User: A histidine on the target, a DUF1488 domain-containing protein, touches two helices of this 83-residue minibinder. What surrounds it?

Target: MNDEVRWRDDIASVIFPVRGHGAICAVHRGAFRTLIGAEPSPEDCLGHFRRFEAAFREAASAKIARKGISVGTSLHLTSRDVTRKLLEDHQIANGEES

Starting binder: MRGLSPEEQLRLLASIVSAGRREYRRSGPRSREARKRVLRALLRALKRAGFSEDFAVDAIAAMLEDLPGFTPELLEEVVREVR

Predicted complex (target, then binder):
Amino acid sequence: MNDEVRWRDDIASVIFPVRGHGAICAVHRGAFRTLIGAEPSPEDCLGHFRRFEAAFREAASAKIARKGISVGTSLHLTSRDVTRKLLEDHQIANGEES
Amino acid sequence: MRGLSPEEQLRLLASIVSAGRREYRRSGPRSREARKRVLRALLRALKRAGFSEDFAVDAIAAMLEDLPGFTPELLEEVVREVR
Repeated sequence: MNDEVRWRDDIASVIFPVRGHGAICAVHRGAFRTLIGAEPSPEDCLGHFRRFEAAFREAASAKIARKGISVGTSLHLTSRDVTRKLLEDHQIANGEES
Repeated sequence: MRGLSPEEQLRLLASIVSAGRREYRRSGPRSREARKRVLRALLRALKRAGFSEDFAVDAIAAMLEDLPGFTPELLEEVVREVR
């Protein structure tokens, strides 16, 4: 699951391939700064990605579909792209308590 | 864009936007007009590099979202003025 997730210093981003799209999704350190609320190290960014990996991957898929991004075209996620999914997950958790 | 791998696309995009990000941090606090000037230059640089306007706008928003004074509305204003 996490074997292709890594930090790239040259682009200051966590990158992961998007399965079935033939391209790379990047999440810039600035998005992690917004999501975490502090100046994150590369390890902080990777840790946050791994903790919320499903939200990042689903956000990428949703963005590709919404924007009609062509196969083979790489993309970025904003903190808003991810926050929408995190908020949905939080609301489901609150609403699903039995 | 032509002949660039997905990884090369990200590197080119990131190099251009990183420079714009540095300029935004340097001059943007001075005024709203300074922020718009940086965004305008950045948008034009990305278009000259071959990125579509929609892709460029998305990338700018994604990579500058955490900077003081940046809003999607400010970027939209710049886009309308460039068109």

Model: That is the target's H76, which meets binder L13 from helix 1 and A62 and M63 from helix 3. Nearby, binder L10 rests against target I24, A26 and S74, while binder E7, D58 and D66 pair with basic target side chains. The structures here are computed rather than measured, so every effect on binding is a prediction.

User: Call the best design so far the template. What does the mutation L10W do to it?

Model: L10W is predicted to be neutral. Tryptophan keeps the leucine's partners and extends to target R8, I11 and H76. Meanwhile, binder P6 loses its contact with target A23 and its backbone hydrogen bond to S74, so gains and losses may cancel. The template keeps leucine.

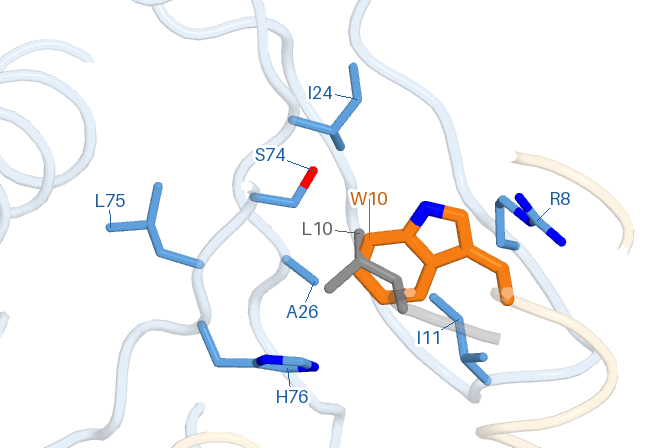
L10W, with the old side chain in gray, the new one in orange, and target residues including R8, I24 and H76 in blue. Here and below, any dashes link polar atoms that lie close in one sampled model; the text follows the consensus of the predictions, so the two can differ.

User: And a smaller side chain there, L10V?

Model: The prediction for L10V is deleterious, so L10 stays. The variant cannot be placed reliably on the target, leaving its contacts unknown. Valine may be too short to reach target I24 and A26, and it also suits a helix less well than leucine.

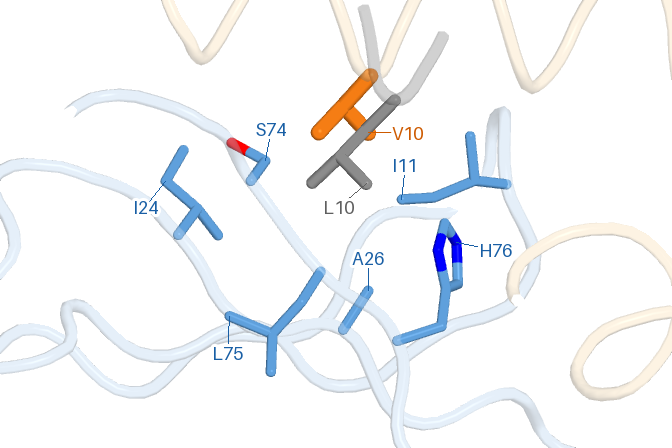
L10V beside target I24, A26 and S74.

User: What about A62M in helix 3?

Model: A62M is predicted to be deleterious and is dropped. The alanine lies directly against target H76, and methionine yields no trustworthy bound arrangement. A lack of room for the longer side chain is one possible reason.

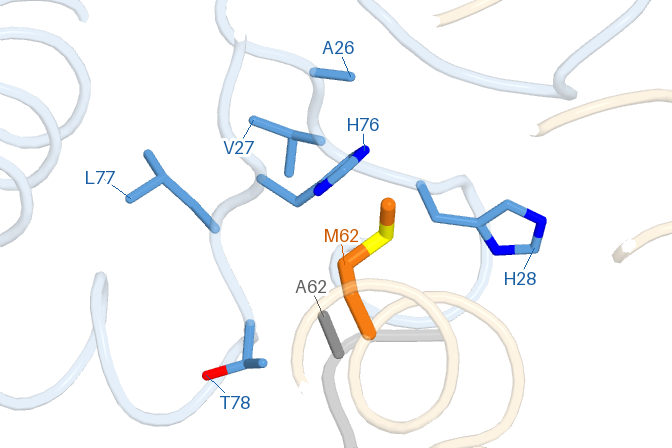
A62M with target H28, H76 and T78.

User: How does E7P fare in helix 1?

Model: It is expected to be deleterious, and E7 remains. The glutamate forms salt bridges with target R6 and R8 and touches I24. How the proline variant would sit is uncertain, but proline removes the charge and could distort the helix.

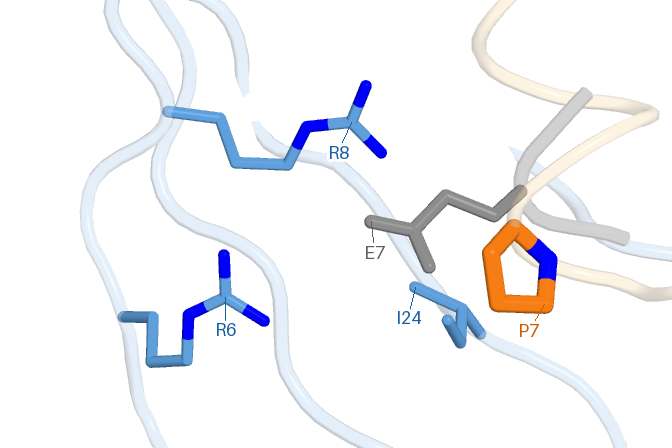
E7P near target R6, R8 and I24.

User: What happens with M63Y?

Model: M63Y is predicted to be strongly beneficial and becomes the template. Tyrosine meets the same target residues as methionine, H28 and H76, so the partners alone do not explain the gain. A rigid ring with a polar tip may suit these histidines better than a flexible thioether.

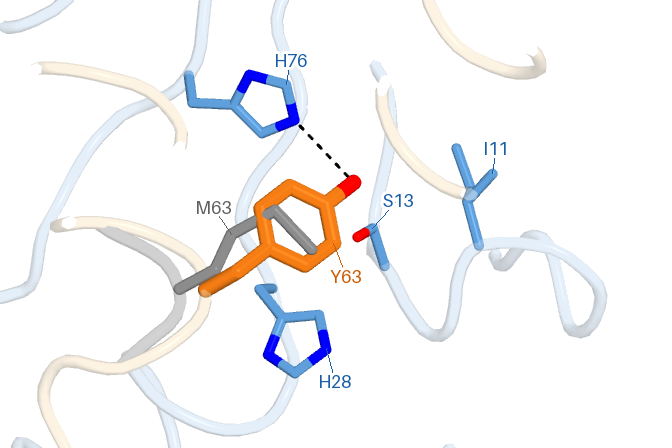
M63Y with target I11, S13, H28 and H76.

User: With that tyrosine in place, what does E7H do?

Model: E7H comes out neutral in the prediction. A hydrogen bond to target R8 replaces the salt bridge, and the contact with I24 persists. That looks like an even exchange here, and the template keeps glutamate.

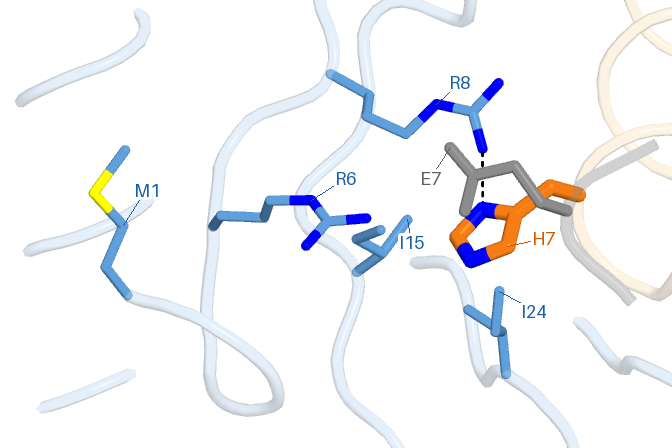
E7H among target R6, R8, I15 and I24.

User: Suppose the tyrosine loses its hydroxyl, in Y63F?

Model: Y63F is predicted to be strongly deleterious, so Y63 stays. Phenylalanine still lies against target H28 and H76, although binder F55 loses touch with target T73. Since both methionine and phenylalanine fall well short of tyrosine, the hydroxyl probably matters, and an aromatic ring alone seems insufficient.

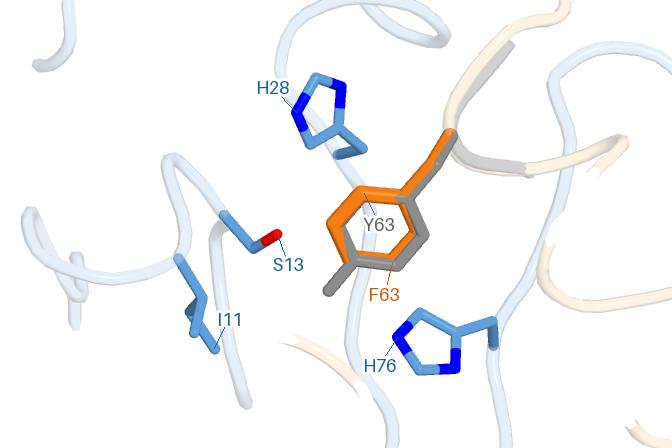
Y63F with target I11, S13, H28 and H76.

User: What about L13K, back in helix 1?

Model: The predicted effect of L13K is beneficial, and it joins the template. Lysine preserves the leucine's contact with target H76 and adds hydrogen bonds to S74 and H76. Binder Q9 also gains a hydrogen bond to target S74, and binder P6 reaches target G72 and T73. This fairly polar loop may be a poor match for leucine.

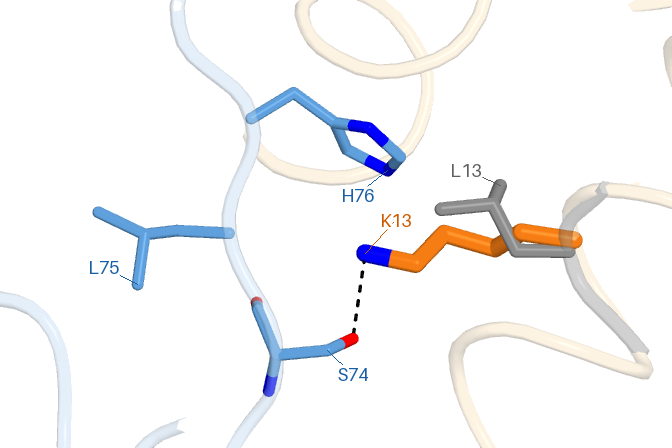
L13K beside target S74, L75 and H76.

User: How does E7H behave on this template?

Model: Here E7H is predicted to be strongly deleterious and is not kept. The glutamate now only contacts target I24. Histidine retains that and hydrogen bonds to R8, while binder P6 loses target T73. These small shifts do not explain so large a drop, but the same mutation evidently fares differently once binder K13 is present.

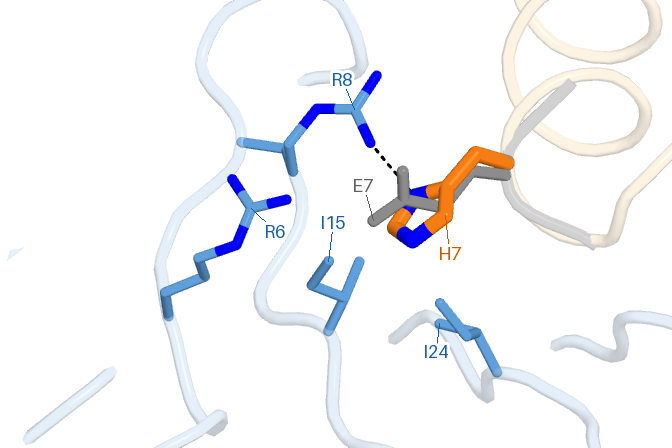
E7H near target R6, R8, I15 and I24.

User: And A59I in helix 3?

Model: A59I is computed to be deleterious, leaving alanine in place. Alanine only grazes target H76, whereas isoleucine presses against it. Binder D58 gains a salt bridge to target K67, but binder E7, Q9 and L10 lose contacts with target I24, S74 and A26, respectively. Extra bulk on helix 3 may nudge helix 1 out of position.

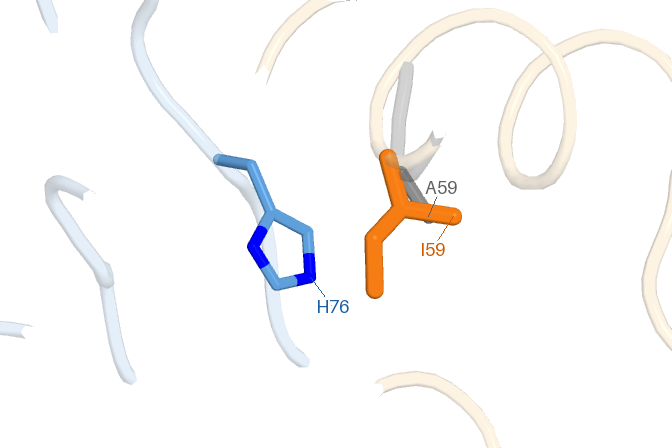
A59I next to target H76.

User: What if the lysine is trimmed, with K13A?

Model: K13A is predicted to be strongly beneficial and gives the new template. Alanine gives up the hydrogen bonds to target S74 and H76 and hardly reaches the histidine. Binder P6 shifts from target G72 and T73 to A23 and regains its backbone hydrogen bond to S74, which binder F55 now touches too. With alanine ahead of both lysine and leucine, a small residue plausibly lets its neighbors settle against the loop.

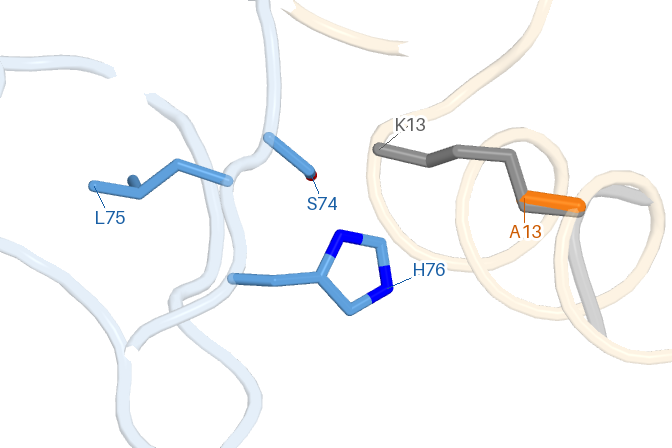
K13A beside target S74, L75 and H76.

User: What does P72E do in helix 4?

Model: P72E is expected to be neutral. The proline's contact with target R80 becomes a salt bridge, while binder D66 loses some packing against target R33. Surface ion pairs often gain little because water already solvates both charges, which may apply here. Proline stays.

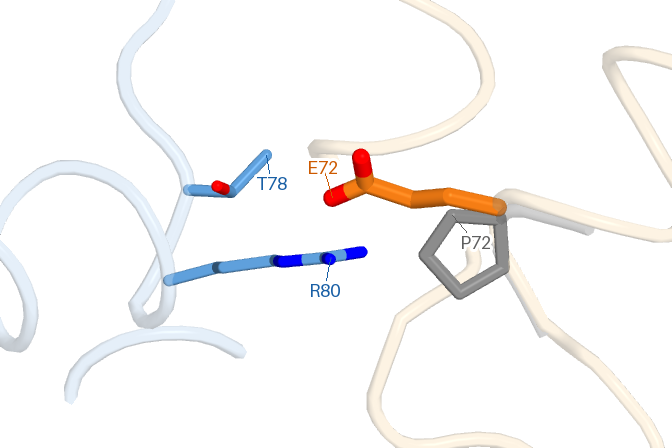
P72E with target T78 and R80.

User: How about A59E?

Model: A strongly deleterious effect is predicted for A59E, and it is set aside. Alanine rests on target H76 in this template, and glutamate keeps that contact while adding a hydrogen bond. Taken with isoleucine, this suggests that space is tight, and partly burying a charge could add to the cost.

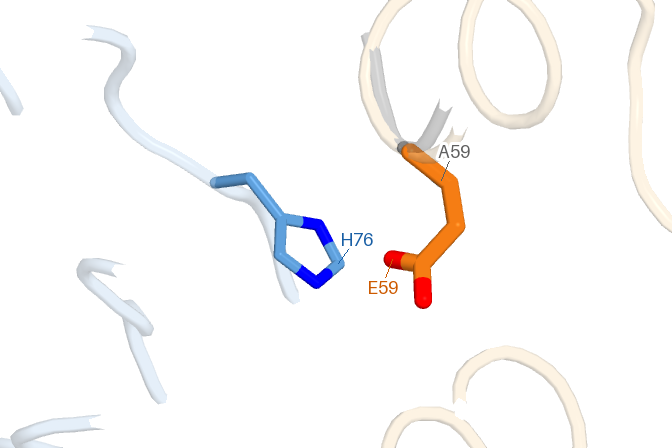
A59E next to target H76.

User: And its neighbor, with D58Q?

Model: D58Q is predicted to be neutral, so the template keeps aspartate. Salt bridges to target K63 and K67 give way to a hydrogen bond and packing with K63, and binder F55 loses target S74. An uncharged polar partner appears to serve about as well.

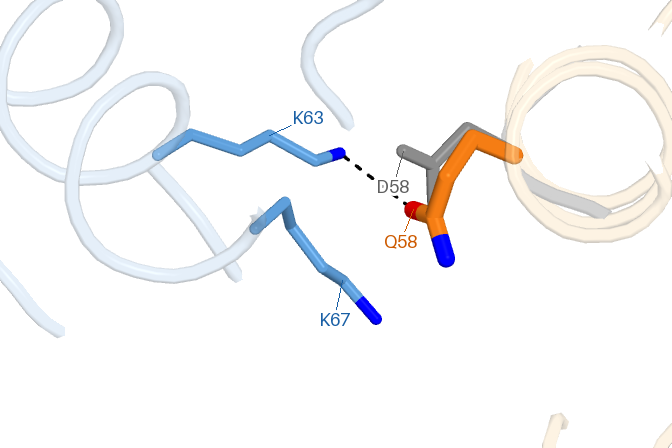
D58Q with target K63 and K67.

User: What comes of L10D?

Model: L10D is strongly deleterious in the prediction, and leucine is retained. Aspartate forms a salt bridge with target R8 and a hydrogen bond to S74, but abandons the nonpolar contacts with I11, I24 and A26. Binder P6 also loses its hold on target A23, I24 and S74. The new polar bonds apparently cannot make up for uncovering that hydrophobic patch.

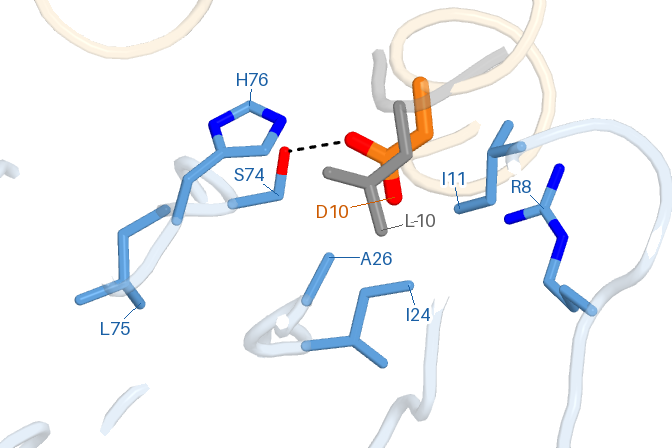
L10D among target R8, I11, I24, A26 and S74.

User: What about E7V?

Model: E7V is predicted to be neutral and is not adopted. In this template, glutamate pairs with target R6 and R8 and contacts I24, whereas valine merely brushes R8 and I24. Those salt bridges therefore seem dispensable here.

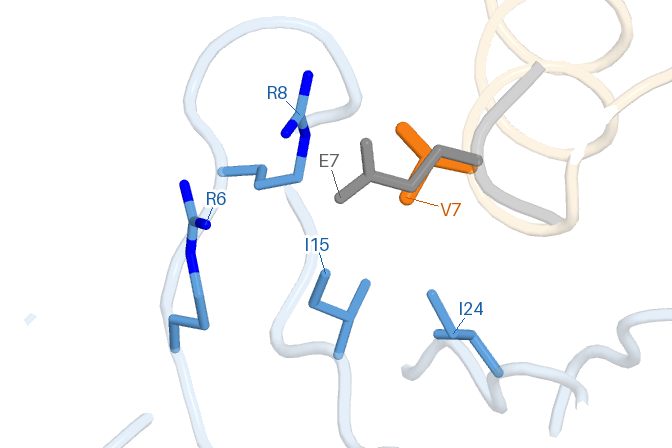
E7V near target R6, R8, I15 and I24.

User: Which design is best overall?

Model: The variant carrying L13A+M63Y, with the alanine reached by way of lysine. Together the mutations are predicted to be strongly beneficial relative to the start, and the interface is modeled with confidence.

Final binder: MRGLSPEEQLRLAASIVSAGRREYRRSGPRSREARKRVLRALLRALKRAGFSEDFAVDAIAAYLEDLPGFTPELLEEVVREVR

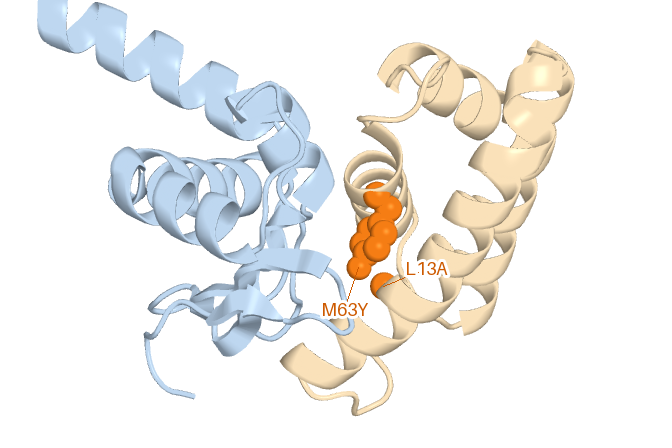
The whole final complex, with the target in pale blue, the binder in pale orange, and the L13A+M63Y side chains as orange spheres.

User: So what does this target want from a binder?

Model: The predictions favor tyrosine at binder position 63. In the final model it lies against target H28 and hydrogen bonds to the backbone of I11, which may explain its advantage over phenylalanine. Binder position 10 does best with a sizable hydrophobic side chain, leucine or tryptophan, over target I11, I24 and A26. Around target H76, alanine is the preferred residue among those tried at binder positions 13, 59 and 62.

Binder E65 hydrogen bonds to target T34 and S79, and binder D66 pairs with target R33, though neither is tested by mutation. Binder positions 7, 58 and 72 accept some substitutions without predicted gain, with tolerance at 7 depending on the template.

The predictions argue against proline at binder position 7, valine or aspartate at 10, removing the hydroxyl at 63, and adding bulk around target H76, even when the larger side chain offers another hydrogen bond.